Target, a bacterial TIGR02646 family protein: MRRINKKQGTEPQELISWKRTNPRGIYADLTEIERKAIRHQCTTEQFYICAYCGKAISGSDSDTMNEHVEARRIAPNRSLDLGNIVASCNTSNQCDDSHASQVLPLTPLMPECETELNYSLSGRVSGTTERANIAIKVLNLGDTERNNRSLVIARNQTGSF

Starting binder, a 63-residue minibinder: NEEEEKEEFLSQFKQELSFKISEKYGIKEDKIDLFLQDFFEELRKKYSLKEGIKMKEKILNSV

The two are predicted to dock like this:
């Protein structure tokens, strides 16, 4: 998990145009046009890596999800807030899929994610705080042979570390 | 006004329905949102806010 510096007031043109004609709309009302534009912008902001595990993503709907950092069920008023949306991989039981609608106490939107998570040379992740360890569990980034190997490959391929 | 209230109701109803279907069947909410678009356009055209409120309870309970 690396800090994502969301650029304030920057939205894809497709979303701006949609909001103009749908002033009371929510994320559930978006077409694939706006969803694709959001996914692409988040992916490019993140240098084509997953916000949570750091594996390579393309921004395509085949490998990338629009991930609400505060789930839509928890913060329905933030469903179209790009400050609350990141690009996640679609890996089963990890990242977006594991997060679901849970509270995430340490996020890529917080500068402390850079100091409260430690990465070993093997690619294992551990938390220095209780909230970091909870985030590892919620996102299923934990030290398993599968997760460890996947994270090492992703870091070596992207240069994330 | 009543038209704005209906639009907000239908948006919230779609989101709740998408979540409930996603939770039951393991399909991503984003895909279900898109799948339900035509269904919710028909609801908008054919039913009043009052009728929609009655249907919501029945539909959500049937998932």

All structures and binding outcomes here were computed from modeled complexes, not measured.

## Trial 1: E29G

The modeled complex suggested that E29G greatly loosened binding versus the running best, the starting design. Binder E29, in helix 2, had formed a salt bridge with target R72, and the glycine variant could not be placed reliably. Losing the charge and making the helix more flexible may both have contributed.

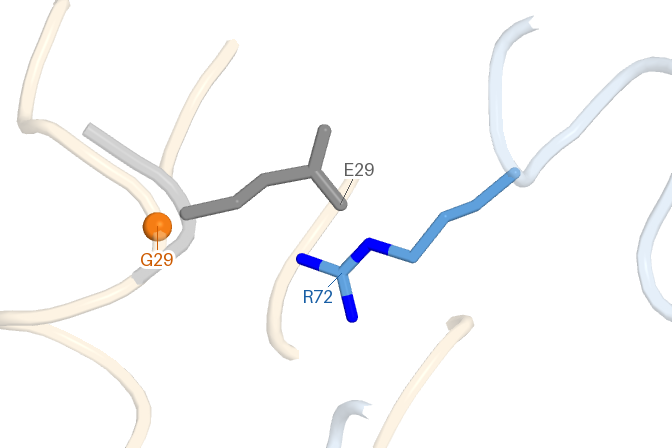
E29G laid onto the earlier pose near target R72, with the old side chain gray, the new residue orange and target residues blue. These views use one predicted model apiece and draw its polar contacts as dashes; a bond that most other predictions lack is treated as absent in the text.

## Trial 2: E8Y

E8Y was predicted to bind about as strongly as the running best and was not kept. In helix 1, binder E8 had rested against target R24 and formed a salt bridge with it, while tyrosine made no lasting contact. That pairing appeared dispensable, perhaps because binder E4 also engaged R24.

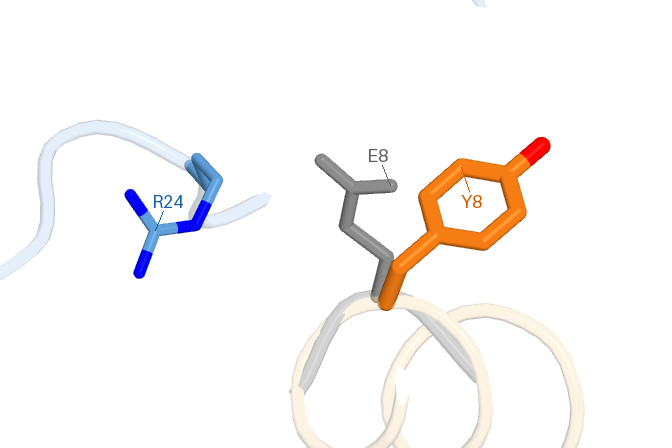
E8Y beside target R24.

## Trial 3: D33L

D33L, compared with the running best, was predicted to reduce affinity sharply. Binder D33, in helix 2, had touched target A28 and R35 and formed salt bridges with R35 and R72. Leucine kept only the A28 contact. Binder D30 also lost its bridges to both arginines, and binder E8 its packing against R24, suggesting that the charge at 33 supported a wider network.

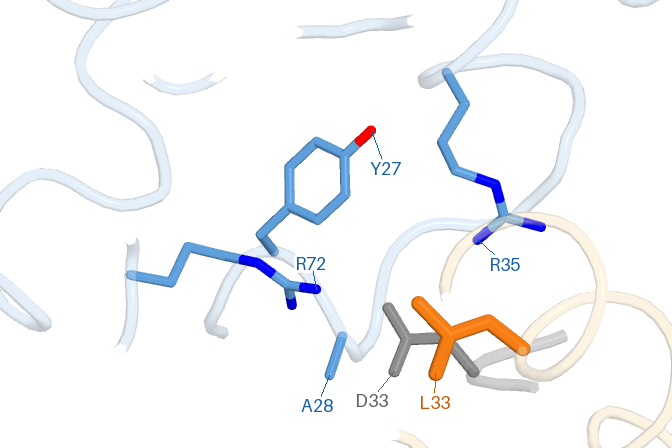
D33L among target Y27, A28, R35 and R72.

## Trial 4: S11R

The S11R variant was a far weaker predicted binder than the running best. Binder S11, in helix 1, had nestled against target I26 and hydrogen-bonded to target D29. Arginine could in principle pair with that aspartate, but no dependable pose emerged, possibly because it was too long for the site.

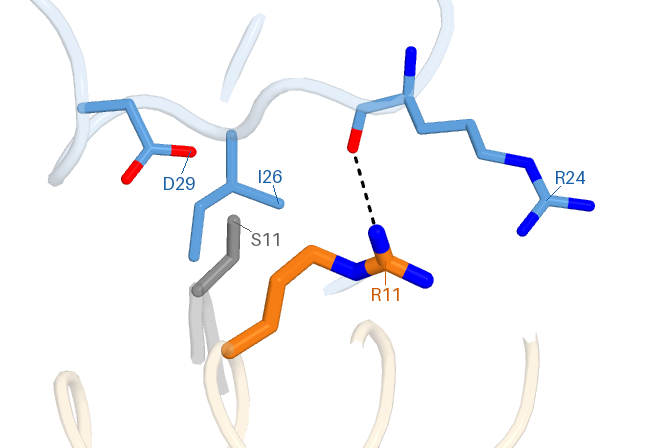
S11R near target R24, I26 and D29.

## Trial 5: L34H

Modeling suggested that L34H loosened binding greatly versus the running best. Binder L34, in helix 2, had lain against target T31, E32 and R35, whose carbon portions can form a nonpolar surface. With histidine the binding geometry was uncertain, and a rigid, polar ring probably suited that surface poorly.

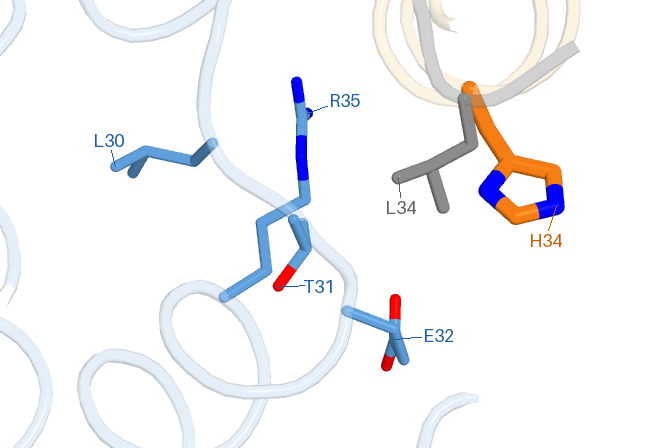
L34H near target L30, T31, E32 and R35.

## Trial 6: K28E

K28E was computed to bind much more weakly than the running best. From the binder's loop, K28 had contacted target M65 and formed salt bridges with target D96 and D97. The variant found no reliable placement, consistent with repulsion between glutamate and the two aspartates.

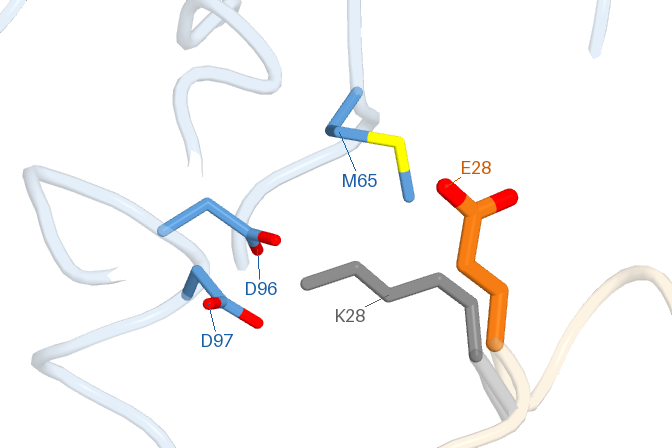
K28E laid onto the earlier pose near target M65, D96 and D97.

## Trial 7: D30L

D30L was predicted to cut affinity steeply relative to the running best. Binder D30, in helix 2, had touched and hydrogen-bonded to target Y27 while forming salt bridges with target R35 and R72. Leucine can supply neither the hydrogen bond nor the charge, which likely explained why the modeled complex became uncertain.

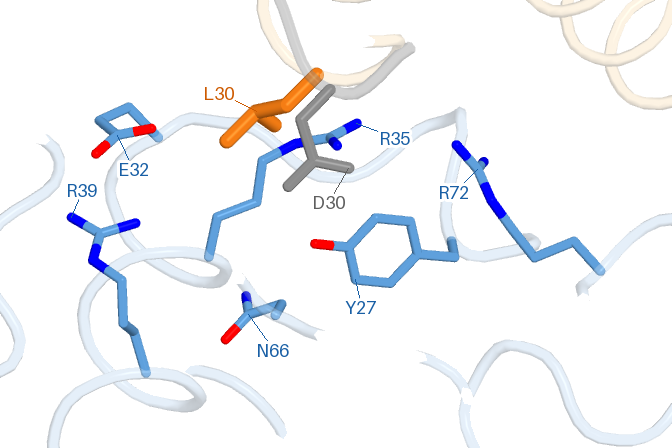
D30L laid onto the earlier pose near target Y27, R35 and R72.

## Trial 8: L34G

Set against the running best, L34G was a far weaker predicted binder. Glycine removed the side chain that had covered target T31, E32 and R35, and no trustworthy pose remained. Together with L34H, this pointed to a need for nonpolar bulk, although glycine may also have destabilized helix 2.

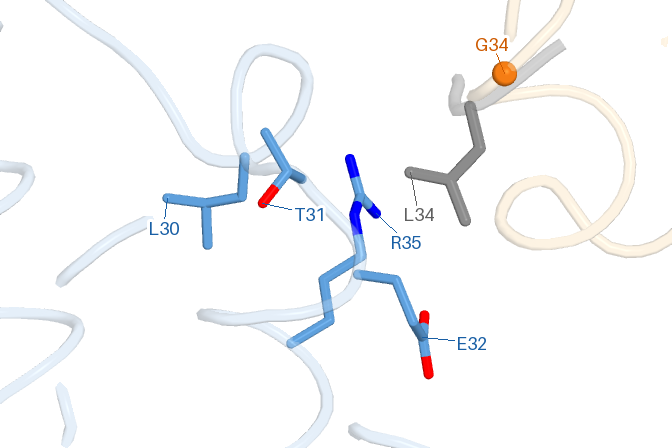
L34G laid onto the earlier pose near target L30, T31, E32 and R35.

## Trial 9: S11H

The modeled complex suggested that S11H loosened binding versus the running best. Histidine retained serine's contact with target I26 and its hydrogen bond to target D29. Nearby, binder E8 stopped packing against target R24, while binder E7 gained packing and a salt bridge there. The ring may have nudged helix 1, but these contacts did not clearly explain the decline.

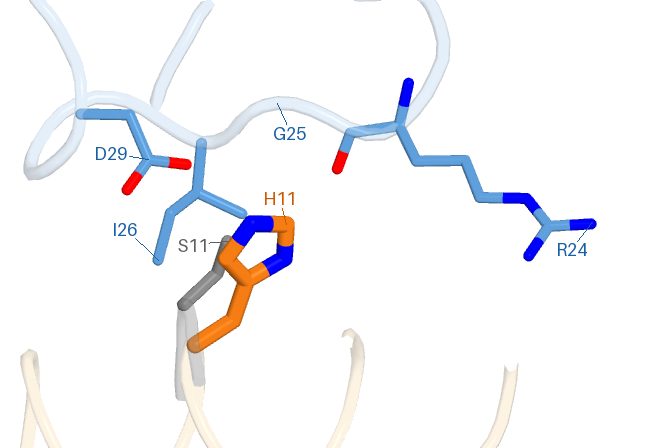
S11H near target R24, G25, I26 and D29.

## Trial 10: D33S

D33S was expected to bind much more weakly than the running best. Serine is polar but short and uncharged, so it could not reproduce the aspartate's salt bridges to target R35 and R72, and the binder's position was unresolved. As with D33L, the missing negative charge was the likely cause.

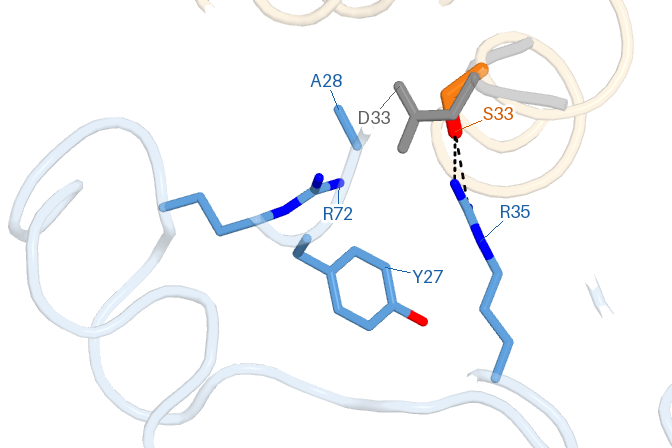
D33S among target Y27, A28, R35 and R72.

## Trial 11: S11V

S11V, compared with the running best, was predicted to reduce affinity greatly. Valine might seem a match for target I26, but it lacks serine's hydroxyl for target D29 and branches close to the backbone. Either feature could have accounted for the lack of a convincing pose.

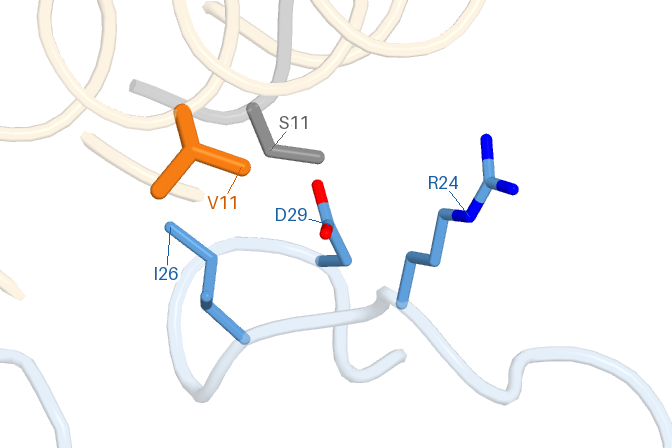
S11V near target R24, I26 and D29.

## Trial 12: D30R

The D30R variant was a much weaker predicted binder than the running best and could not be positioned with confidence. It put a long, positive side chain where aspartate had bonded to target Y27, R35 and R72. Repulsion from the arginines probably added to the loss of those bonds.

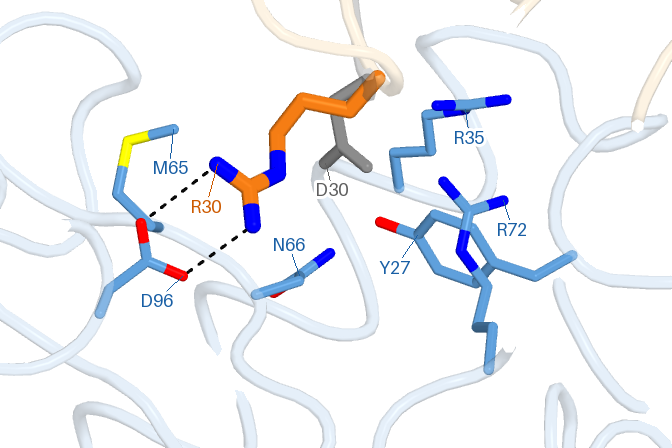
D30R near target Y27, R35, R72 and D96.

## Trial 13: K28Y

Modeling suggested that K28Y greatly loosened binding versus the running best. Tyrosine gave up lysine's salt bridges to target D96 and D97, and no settled pose showed it taking over the contact with target M65. Its large ring may have fitted this loop position badly.

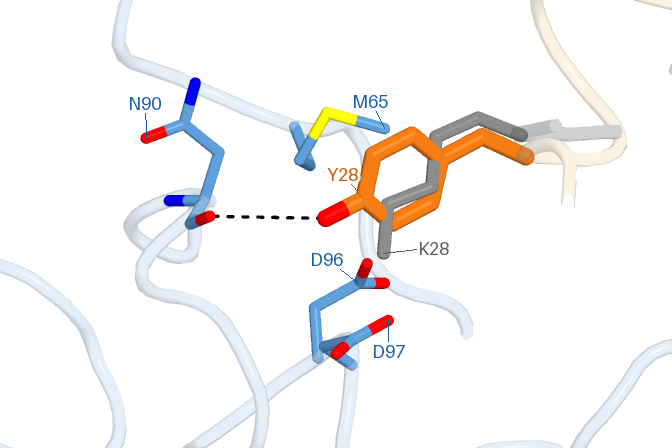
K28Y near target M65, N90, D96 and D97.

## Trial 14: K28H

K28H was predicted to bind more strongly than the running best and was carried forward. Histidine kept the contact with target M65 and replaced the salt bridges to D96 and D97 with a hydrogen bond to D96. Those bridges were therefore not essential. A compact polar ring may have fitted better than lysine, while avoiding tyrosine's bulk and glutamate's negative charge.

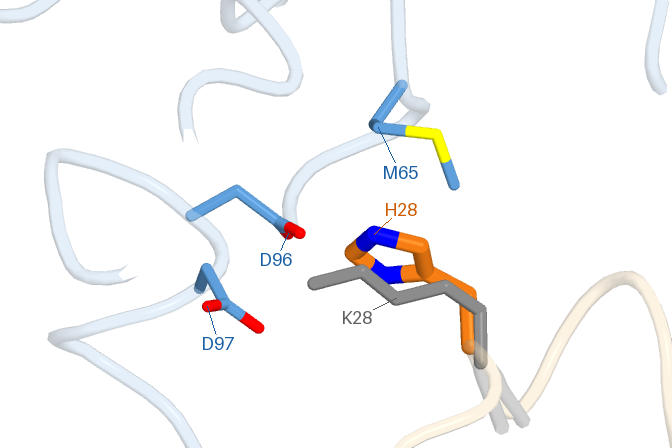
K28H near target M65, D96 and D97.

## Trial 15: S11I

S11I was predicted to reduce affinity sharply compared with the running best, now the K28H design. Serine's contacts with target I26 and D29 gave way to an uncertain complex. The result echoed valine, again suggesting that a branched, nonpolar side chain did not suit this site.

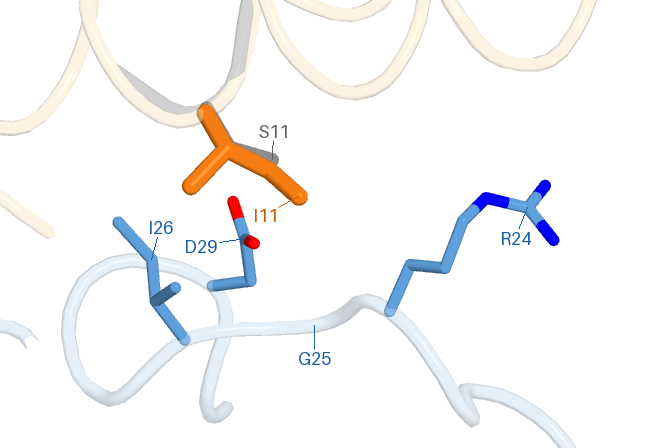
S11I laid onto the earlier pose near target R24, G25, I26 and D29.

## Trial 16: D33E

The D33E variant was a stronger predicted binder than the running best and was carried forward with K28H. Glutamate kept the target A28 contact and the salt bridges to R35 and R72, though it no longer packed against R35. Binder K14 traded a hydrogen bond to the A28 backbone for a salt bridge with target D29. Binder Q15 gained contact with A28, and binder Q37 a hydrogen bond to its backbone. The longer acid may have let both helices settle more favorably while preserving the charge.

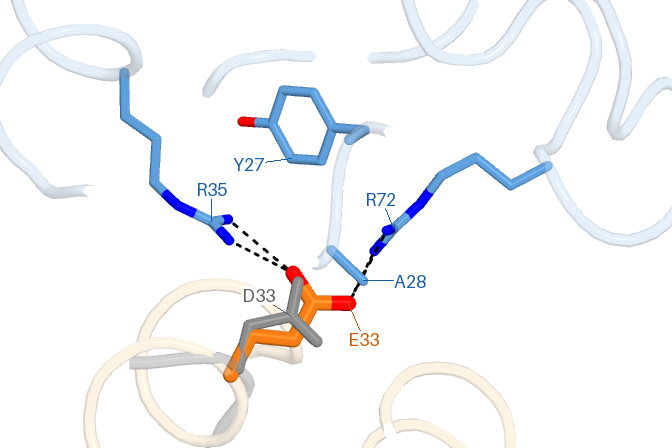
D33E among target Y27, A28, R35 and R72.

## Trial 17: S11N

The modeled complex suggested that S11N greatly loosened binding versus the running best, which carried K28H and D33E. Asparagine still touched target I26 but lost the hydrogen bond to target D29. Binder E8 lost both its interactions with target R24, and binder Q15 its contact with target A28. Polarity alone appeared insufficient, and the larger side chain may have displaced helix 1.

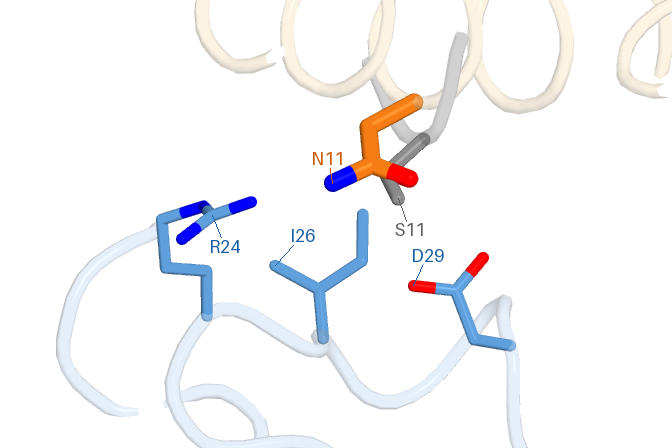
S11N near target R24, I26 and D29.

## What the predictions favored

The best design combined K28H and D33E, with a confidently modeled interface and far stronger predicted binding than the start.

Final binder: NEEEEKEEFLSQFKQELSFKISEKYGIHEDKIELFLQDFFEELRKKYSLKEGIKMKEKILNSV

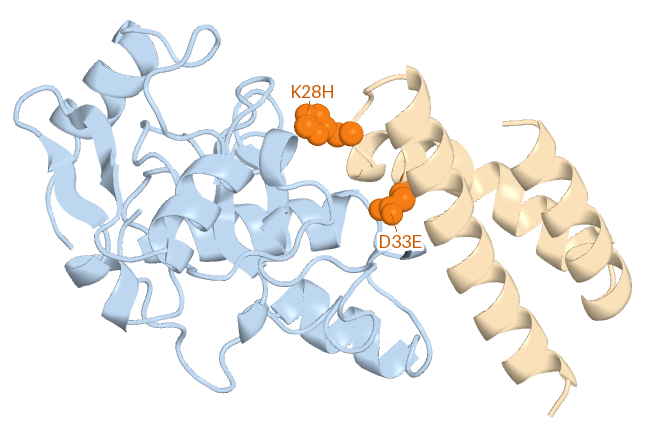
The whole final complex, with the target pale blue, the binder pale orange and the side chains changed from the start as orange spheres.

The predictions favored acidic side chains on helix 2 facing the target's arginines. In the final model, binder E29 paired with R72, binder D30 with R35 and Y27, and binder E33 with both arginines. Every mutation that removed one of these charges was strongly disfavored, and glutamate outperformed aspartate at 33. Next to them, binder L34 covered target T31, E32 and R35, where neither histidine nor glycine could replace its nonpolar bulk.

At binder position 28, histidine was preferred to lysine, and glutamate and tyrosine were the residues to avoid. Its contact with target M65 persisted in the final model, whereas its hydrogen bond to D96 did not.

On helix 1, the predictions favored a small hydrogen-bonding serine at 11, against target I26 and D29. All five larger replacements did worse, with histidine the least damaging. Binder position 8 tolerated tyrosine despite losing its salt bridge. Binder E4, K14, Q15, F19 and Q37 also contacted the target but were never mutated, so their preferences remained unknown.